The target is D,D-heptose 1,7-bisphosphate phosphatase from Bacteroidota; the sequence shown may be one domain of it: MQKAVFLDRDGVINDGTNYYTYTIDSFVFNPGIFEGLRMLQEQGYMLIVITNQSGVAKGVYTIADVESVHAHMVTQLQKRGITITHVYYCPHHPDVSTCQCRKPGTLLFEQAIAAYNIDIKKSYMIGDSKRDIEAAQKVGIQGILIAKNESIVPYCNTIISHE
The binder is a nanobody, with residues numbered sequentially along the chain shown: DVQLVESGGGLVNPGGSLRLSCAASGRSISDLTMGWFRQAPGKEREFVVAITLFGTTSDAVSLEGRFTISRDNAKNTVYLQINSLRPEDTAVYYCASSAIQNPDGRLPEGLYVYWGQGTLVTVSS

A model of the two together, with the target as the first chain:
């Protein structure tokens, strides 16, 4: 079974100060993200992104915008030796429709766990919202709640020191 | 950084009760797992009880439910209520915190990052 670290996008990987981040120019990596993700990867953690992208449902941006930003994110991480296994996103909002994929819903976690044979007991979710932690706990994954835009490095140190 | 300061320790008679307090600063306890540990003379430090950010509690089974954790988020303070005190409960009691949230509320000691200085509870024999 494969251990993993699941990550929210906005406020964790990239600066989440603006409510919506949907252009390459506005996508700014948070301090310490490259160092932190490399630490986890070197300890054998698979890296998976799970993000709510409600701007699609709200008409603020499109699926194409989301996929353009995600391609940019993955490429820039790869240039620094960091492999993201998969980026899952929910384009929905409850004001527009119902779904099972918007966190604290668990569908995207369930899909990742099945697809990659994830060892939930050895895996973590890093998020800046309690809904991220709630979703992870419902599937048996340990949660780490950080402040928006906080460096993940101290939390990565905790994870790998306990290994 | 999180700072934790325990208080309320002292000398108590067997069968008595005591409430310890842990005042936290630097981060809201409503976002953390908070735990109590104790170390008796000549023994390793052991888990007593913990509470997660969602309010899920877990306690050491060997303590027979005599130890209860609670919190007051407005005061950023965690409490340990100790009932039916026994001489073997004599120990230094430590408050500790972690950003990690285990679904069942129990974390290995090594995952607690910030620790208080401890407060001594002495149960007379």
């Amino acid at each position: 079974m494969q251990k993993a670290v699941f990550l929210d996008r906005d406020g964790v990987i990239n600066d989440g100060t603006n409510y919506y981040t949907y252009t390459i120019d506005s996508f700014v990596f948070n301090p310490g993200i490259f160092e932190g993700l490399r630490m986890l990867q070197e300890q054998g953690y698979m890296l998976i992104v799970i993000t709510n992208q409600s701007g699609v449902a709200k008409g603020v941006y499109t699926i194409a915008d989301v996929e353009s930003v995600h391609a940019h994110m993955v490429t820039q991480l790869q240039k620094r030796g960091i492999t993201i296994t998969h980026v899952y996103y929910c384009p929905h909002h409850p004001d527009v429709s119902t779904c099972q994929c918007r966190k604290p819903g668990t569908l995207l976690f369930e899909q990742a766990i099945a697809a990659y044979n994830i060892d939930i007991k050895k895996s973590y979710m890093i998020g800046d919202s309690k809904r991220d932690i709630e979703a992870a706990q419902k599937v048996g994954i340990q949660g780490i709640l950080i402040a928006k835009n906080e460096s993940i490095v101290p939390y990565c140190n905790t994870i790998i020191s306990h290994e | 950084d999180v700072q934790l300061v325990e208080s309320g320790g002292g000398l108590v008679n067997p069968g008595g009760s005591l409430r310890l307090s842990c005042a936290a600063s630097g981060r809201s306890i409503s976002d953390l797992t908070m735990g109590w540990f104790r170390q008796a003379p000549g023994k390793e430090r052991e888990f007593v009880v913990a509470i997660t950010l969602f309010g899920t509690t877990s306690d050491a089974v060997s303590l027979e439910g005599r130890f209860t954790i609670s919190r007051d988020n407005a005061k950023n303070t965690v409490y340990l209520q100790i009932n039916s005190l026994r001489p073997e409960d004599t120990a230094v009691y430590y408050c500790a915190s972690s950003a990690i949230q285990n679904p069942d509320g129990r974390l290995p000691e090594g995952l607690y990052v910030y620790w208080g200085q401890g407060t001594l509870v002495t149960v007379s024999s």
Every structure here is a computer model, and every ranking is a prediction calculated from such modelled interfaces, not a binding measurement.

The first design carries L53Y + F54W, two neighbours in CDR2. In the parent, Leu53 lies against the target's Lys130, while Phe54 covers Ile133, Glu134 and Gln137 on the same target helix. The design ranks far lower than the parent, which stays in place. Tyr53 does reach Ile133 as well as Lys130, but Trp54 keeps only Gln137, and the binder's Gln101 loses its packing against Gly143. Both new side chains are larger and aromatic, and the likely problem is that this spot has little room for the extra bulk.

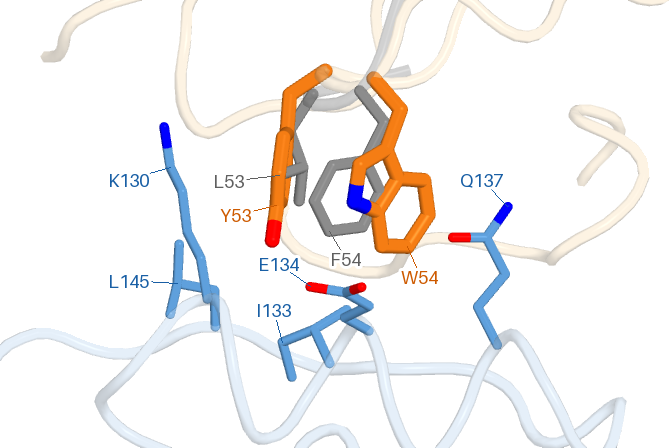
Close-up of L53Y + F54W, with the old side chains in gray, the new ones in orange, and target residues Lys130, Ile133, Glu134, Gln137 and Leu145 in blue. Here and below, any dashes link polar atoms that lie close in one sampled model; the text follows the consensus of the predictions, so the two can differ.

Next comes D31T + P103Y, one mutation in CDR1 and one in CDR3. Asp31 forms a salt bridge with the target's Lys130 and also touches Leu145; Pro103 rests on Gln137, Gly140, Ile141 and Gln142. Computed binding goes down, and the parent is kept. Thr31 still meets Leu145 but, having no charge, cannot pair with Lys130. Tyr103 retains only a slight contact with Gln137. Elsewhere, Ser30 loses its backbone hydrogen bond to Lys130, while the backbone of Asn102 gains one to Gln137. The lost charge pair and the thinner CDR3 contact could each contribute.

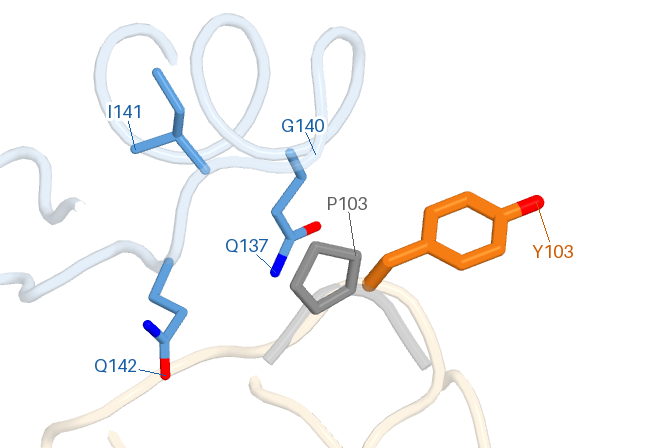
Close-up of P103Y near target residues Gln137, Gly140, Ile141 and Gln142.

F54H + P108Q puts a polar side chain at each of two positions. Phe54 is the CDR2 residue covering Ile133, Glu134 and Gln137, and Pro108, in CDR3, sits against the target's His162. The predicted effect is strongly negative, so neither mutation is kept. The model does not place the new side chains reliably, which leaves no new contacts to compare. Histidine is smaller and more polar than phenylalanine, so a weaker hydrophobic contact with the helix is a reasonable guess, though the change at 108 may matter too.

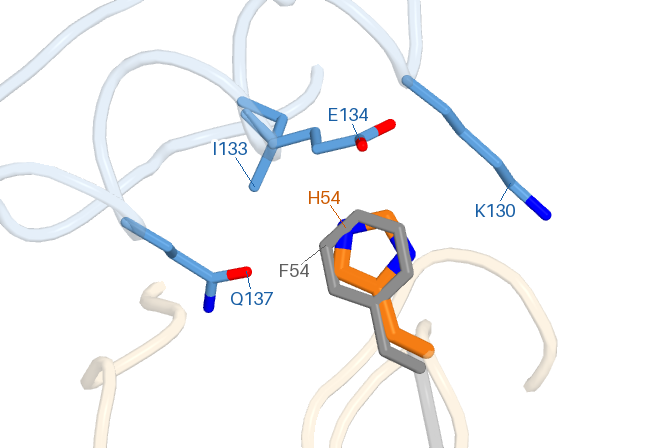
Close-up of F54H, paired here with P108Q, near target residues Lys130, Ile133, Glu134 and Gln137.

The same histidine appears again in F54H + A99L, this time with a different partner. Ala99 is a small CDR3 residue resting on the target's Tyr155, and leucine would give it a longer greasy side chain. This design also ranks far worse than the parent. Once more the modelled positions of the new side chains are too uncertain to interpret. Losing phenylalanine's hydrophobic surface remains a plausible cause, but the pair does not show what leucine does at 99.

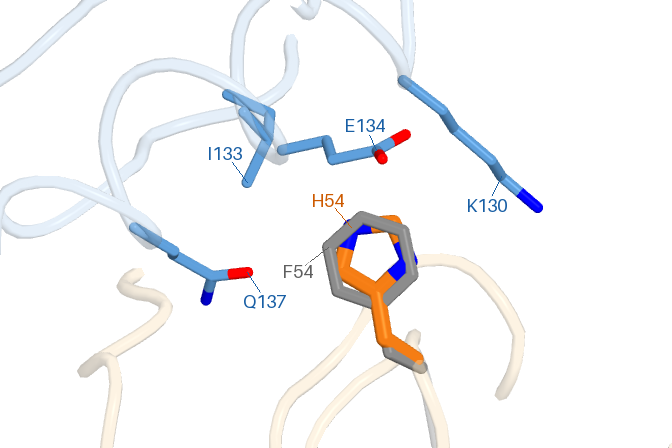
Close-up of F54H, paired here with A99L, near target residues Lys130, Ile133, Glu134 and Gln137.

S30F + L53E changes two residues that both meet the target's Lys130: Ser30, in CDR1, through a backbone hydrogen bond, and Leu53, in CDR2, through its side chain. On paper, a glutamate at 53 could pair with the lysine's positive charge. Even so, computed binding drops sharply, and the parent remains. No trustworthy placement emerges for either new side chain, so there is no sign that the hoped-for charge pair forms. Glutamate gives up leucine's hydrophobic character, which may be what this position needs.

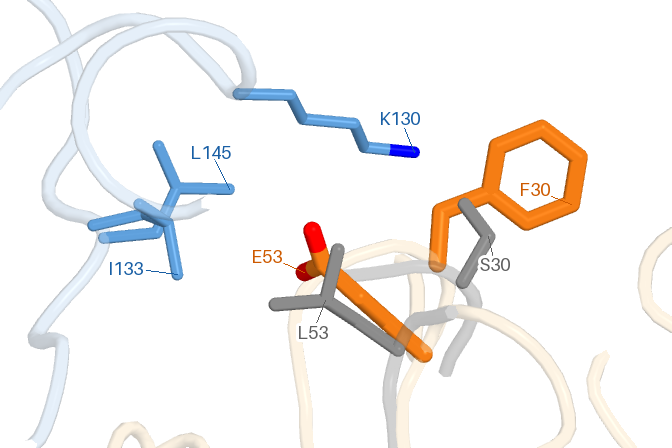
Close-up of S30F + L53E, with the variant laid onto the earlier design's pose, near target residues Lys130, Ile133 and Leu145.

With I100L + P108N, both mutations fall in CDR3. Ile100 nestles against Tyr124 and Ile144 on the target's strands, and Pro108 touches His162. The design ranks far lower and is set aside. The new contacts cannot be read with confidence here either. Leucine is as hydrophobic as isoleucine but differently branched, while asparagine is polar where proline is not; either shift could disturb the fit, and the pair cannot separate them.

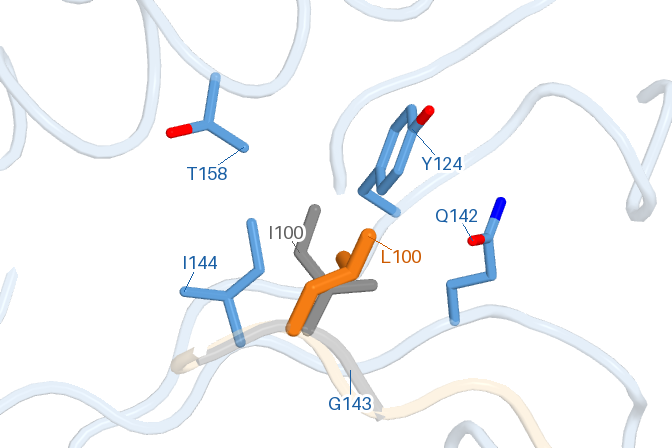
Close-up of I100L near target residues Tyr124, Gln142, Gly143, Ile144 and Thr158.

S30N + Q101S swaps one polar residue for another at two positions. Ser30 offers its backbone to Lys130. Gln101, in CDR3, packs against Ile133 and Gly143, and its backbone hydrogen-bonds to Gln137 and to the backbone of Gly143. This time computed binding goes up, and both mutations are carried into a new parent. Asn30 keeps the backbone bond to Lys130. Ser101 gives up the packing yet still hydrogen-bonds to Gln137 and pairs with the Gly143 backbone. A smaller residue may keep those bonds with less polar bulk to bury, though the contact list alone does not account for the gain.

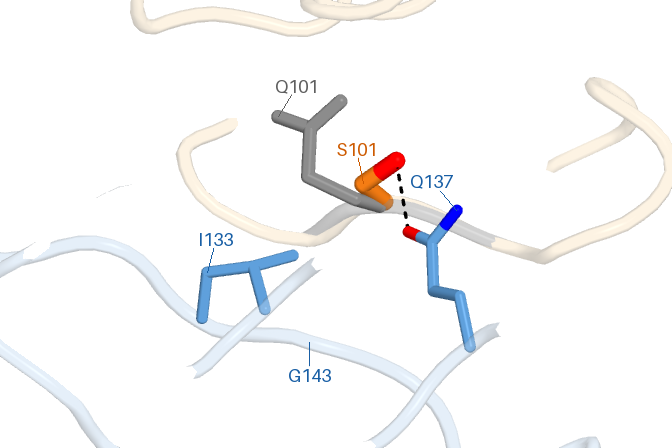
Close-up of Q101S near target residues Ile133, Gln137 and Gly143.

F54G + G110R removes one side chain and adds another. Phe54 still covers Ile133, Glu134 and Gln137; Gly110, in CDR3, only grazes His162. The predicted effect is negative by a wide margin, and the parent stands. The model gives no dependable picture of either new residue. Glycine has no side chain with which to cover the helix, which would fit the drop, although the long, charged arginine could also do harm.

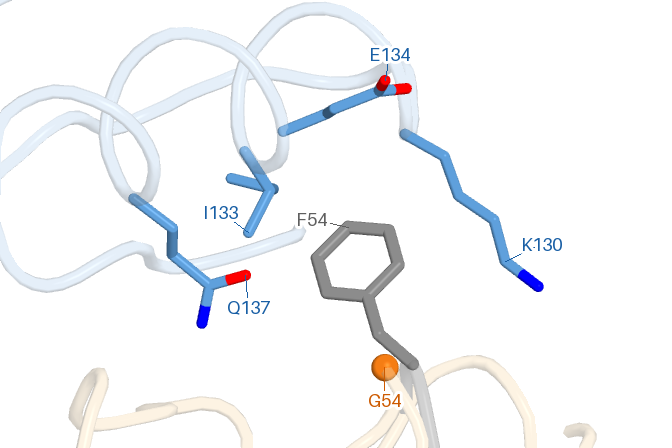
Close-up of F54G near target residues Lys130, Ile133, Glu134 and Gln137.

In N30D + P103K, Asn30 starts with its backbone bonded to Lys130, and Pro103 rests on Gln137 and Gly140. The design ranks better than its parent, so Asp30 and Lys103 are both kept. Asp30 retains the backbone bond and adds a salt bridge to Lys130, a natural match of opposite charges and a likely contributor. Lys103 touches Gln137 and Lys138 only lightly, and the backbone of Asn102 now bonds to Gln137. How much the lysine itself adds cannot be told from this pair.

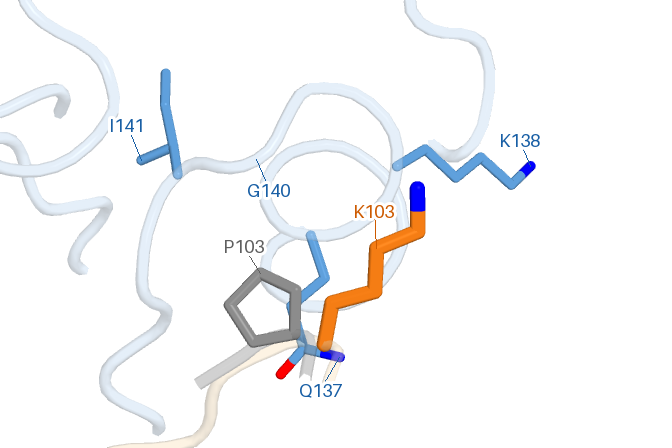
Close-up of P103K near target residues Gln137, Lys138, Gly140 and Ile141.

D30F + S101I replaces two polar residues with hydrophobic ones. Asp30 holds Lys130 by its salt bridge and backbone bond; Ser101 bonds to Gln137 and to the Gly143 backbone. Predicted binding falls, and the parent is retained. Phe30 keeps the backbone bond but not the charge pair. Ile101 packs on Ile133 and still pairs with Gly143, but its bond to Gln137 is gone. Nearby, Leu53 loses Leu145, Phe54 loses Lys130 and Asn102 loses its bond to Gln137, while Lys103 gains packing on that glutamine. The added greasy contact seems not to repay the lost polar ones.

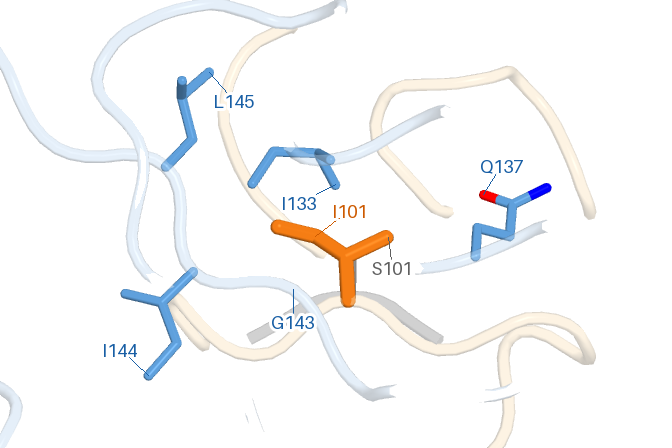
Close-up of S101I near target residues Ile133, Gln137, Gly143, Ile144 and Leu145.

D30G + G110T again removes the aspartate that pairs with Lys130, and it gives position 110, which has no steady contact with the target, a small polar side chain. The design ranks level with the parent, so nothing is carried forward. Gly30 keeps the backbone bond to Lys130 but cannot form the salt bridge, while Thr110 gains a hydrogen bond to His162. The gain may offset the loss, or neither may count for much.

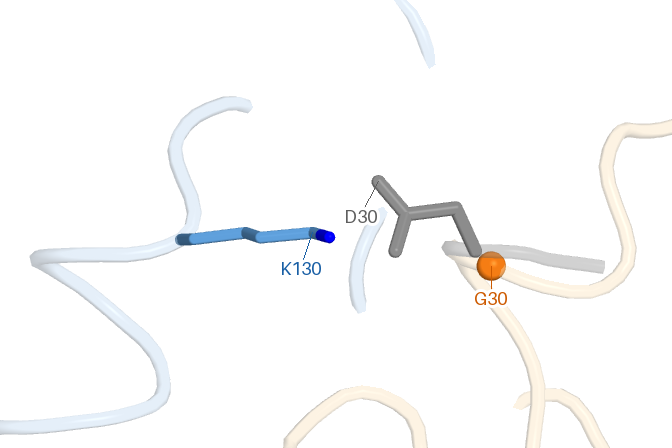
Close-up of D30G near target residue Lys130.

K103S + L107M stays within CDR3. Lys103 lightly touches Gln137 and Lys138, and Leu107 grazes Gln142. Computed binding goes down, and the parent holds. Ser103 still brushes Gln137 but no longer reaches Lys138, in keeping with its shorter side chain, and Met107 has no steady contact. These are small losses between weak contacts, so they explain the result only loosely.

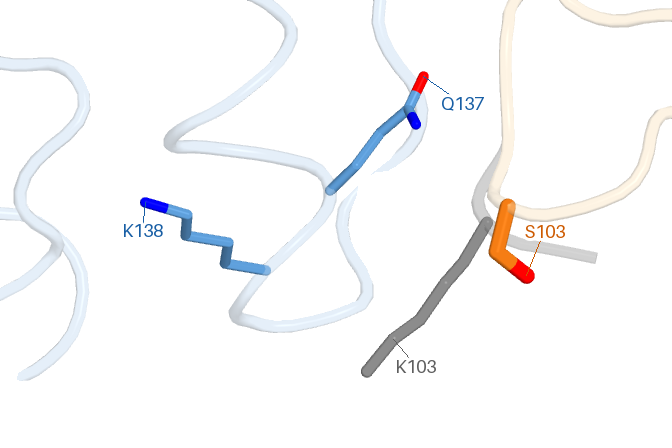
Close-up of K103S near target residues Gln137 and Lys138.

L53T + L111I alters two leucines. Leu53 now packs on both Lys130 and Leu145, and Leu111, in CDR3, lies against His162. The design ranks far worse, leaving the parent unchanged. Thr53 bonds to Lys130 through its backbone but loses the side-chain packing; Ile111 still meets His162. Ile100 even gains Thr158, and the backbone of Ser101 gains a bond to Gln137. Threonine's smaller, more polar side chain is a likely weakness at 53, although Ile111 may share the blame.

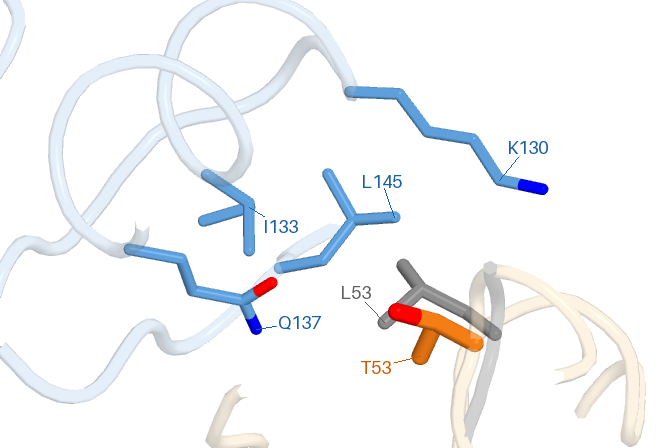
Close-up of L53T near target residues Lys130, Ile133, Gln137 and Leu145.

D31Y + L107I pairs a CDR1 mutation with a CDR3 one. In this parent, Asp31 touches Leu145 but no longer pairs with Lys130, a role Asp30 fills; Leu107 only grazes Gln142. The predicted effect is positive, and both mutations go forward. Tyr31 spreads over Leu145, Ile146 and Ala147, and its larger aromatic surface suits that hydrophobic patch. Ile107 has no steady contact. Arg27 exchanges its bond to the Leu145 backbone for a salt bridge with Glu150, Ile100 adds Gln142, and Val113 adds Thr158. Asp30 loses its backbone bond but keeps its salt bridge.

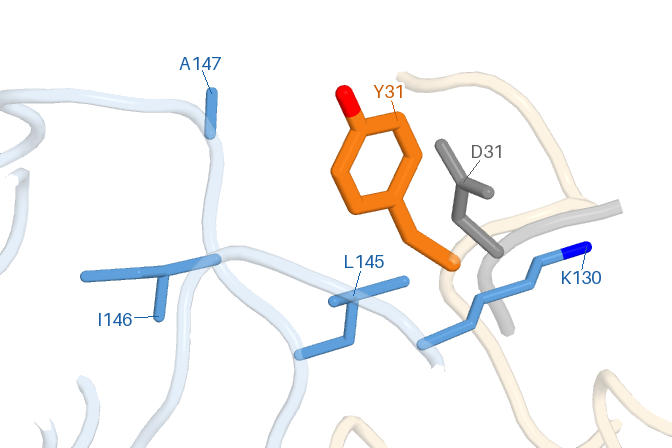
Close-up of D31Y near target residues Lys130, Leu145, Ile146 and Ala147.

A99Q + L111T brings two more polar side chains to CDR3. Ala99 rests on Tyr155, and Leu111 on His162. The design ranks lower than the parent, which is kept. On contacts alone this is surprising: Gln99 keeps Tyr155 and adds a hydrogen bond to Thr158, Thr111 still meets His162, Leu53 gains a backbone bond to Lys130, and Ile100 reaches Thr158. Only Val113 loses its contact with Thr158. The contacts do not explain the drop.

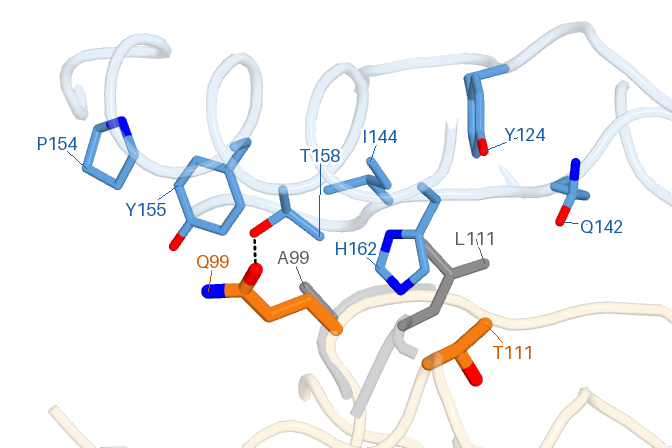
Close-up of A99Q + L111T near target residues Tyr124, Gln142, Ile144, Pro154, Tyr155, Thr158 and His162.

P108L + L111G works on the two CDR3 residues that flank His162 in the parent. Computed binding declines, so both mutations are dropped. Leu108 has only a weak contact with His162, and Gly111 no more than light ones with Thr158 and His162. Ile100 picks up both of those target residues, evidently without making up the difference. Glycine offers no side chain to pack, a probable part of the loss.

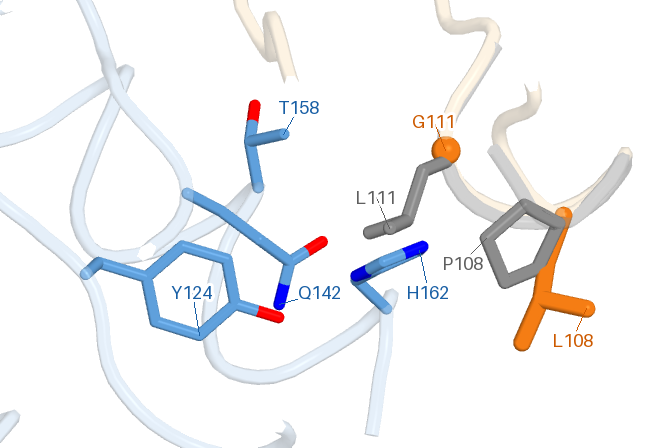
Close-up of P108L + L111G near target residues Tyr124, Gln142, Thr158 and His162.

R27V + N102M exchanges two polar residues for hydrophobic ones. Arg27, in CDR1, forms a salt bridge with Glu150 and a hydrogen bond to Tyr155; Asn102, in CDR3, bonds to Gln137 through its backbone. The design ranks far below the parent, which stays. Val27 has no steady contact with the target, and Met102 packs on Gln142 instead of bonding to Gln137. Valine can replace neither the charge nor the hydrogen bond of arginine, which probably accounts for much of the fall.

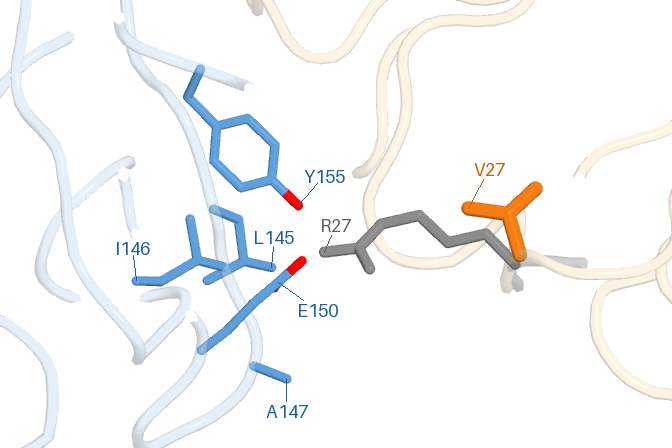
Close-up of R27V near target residues Leu145, Ile146, Ala147, Glu150 and Tyr155.

D30N + S101N places asparagine at two positions. Asp30 holds Lys130 by its salt bridge, and Ser101 bonds to Gln137 and to the Gly143 backbone. Predicted binding goes down, and the parent keeps its place. Asn30, without a charge, has only faint contact with Lys130 and Leu145. Asn101 still bonds to both Gln137 and Gly143 through its backbone, and Val113 loses Thr158. The missing charge pair is the clearest change, though the larger residue at 101 may also fit less well.

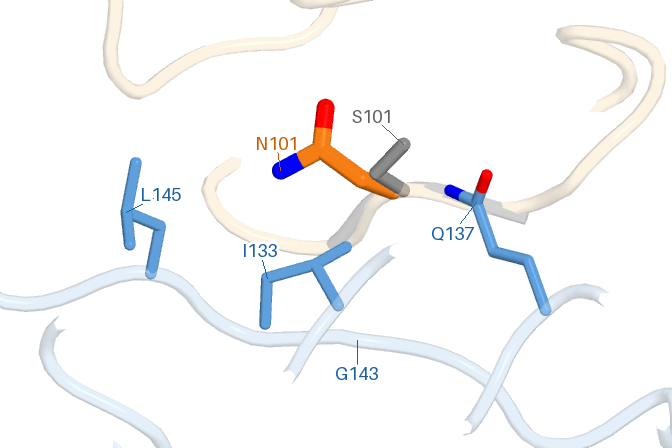
Close-up of S101N near target residues Ile133, Gln137, Gly143 and Leu145.

The best design overall is therefore the one that took up D31Y + L107I. It differs from the starting nanobody by S30D, D31Y, Q101S, P103K and L107I, and it ranks far better in the predictions: DVQLVESGGGLVNPGGSLRLSCAASGRSIDYLTMGWFRQAPGKEREFVVAITLFGTTSDAVSLEGRFTISRDNAKNTVYLQINSLRPEDTAVYYCASSAISNKDGRIPEGLYVYWGQGTLVTVSS

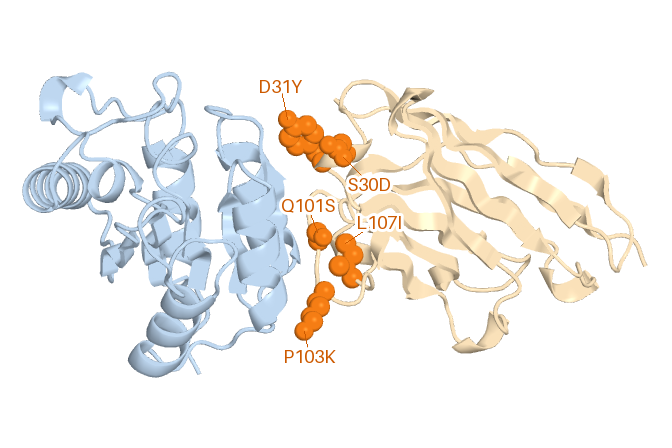
The whole final complex, with the target in pale blue, the binder in pale orange, and the side chains that differ from the start shown as orange spheres.

Taken together, the predictions favor a binder that keeps a hydrophobic CDR2 against the target's helix. Phe54 covers Lys130, Ile133, Glu134 and Gln137, and every design that replaces it, whether with tryptophan, histidine or glycine, ranks far worse. Leu53, against Lys130 and Leu145, shows the same pattern with tyrosine, glutamate and threonine. Each of those designs carries a second mutation, so the case is strong but not isolated.

In CDR1, the predictions favor arginine at 27, where it can meet Glu150 and Tyr155, and a broad aromatic at 31 over Leu145, Ile146 and Ala147. An acidic residue at 30 suits Lys130, but its worth is less certain, since the glycine design ranks level while gaining a bond at 110.

In CDR3, position 101 appears to want a small polar residue: serine bonds to Gln137 and Gly143, and the designs with isoleucine or asparagine there rank lower. Ile100, against Tyr124, Gln142 and Ile144, and the small Ala99, beside Tyr155, are best left alone, as are Pro108 and Leu111 around His162; every design that changes any of these ranks lower, though always with a partner mutation. Lysine at 103 is favored over serine, for reasons the contacts leave unclear. What to avoid, then, is extra bulk or polarity in CDR2, the loss of Arg27, and trading the hydrogen bonds to Gln137 for greasy contact.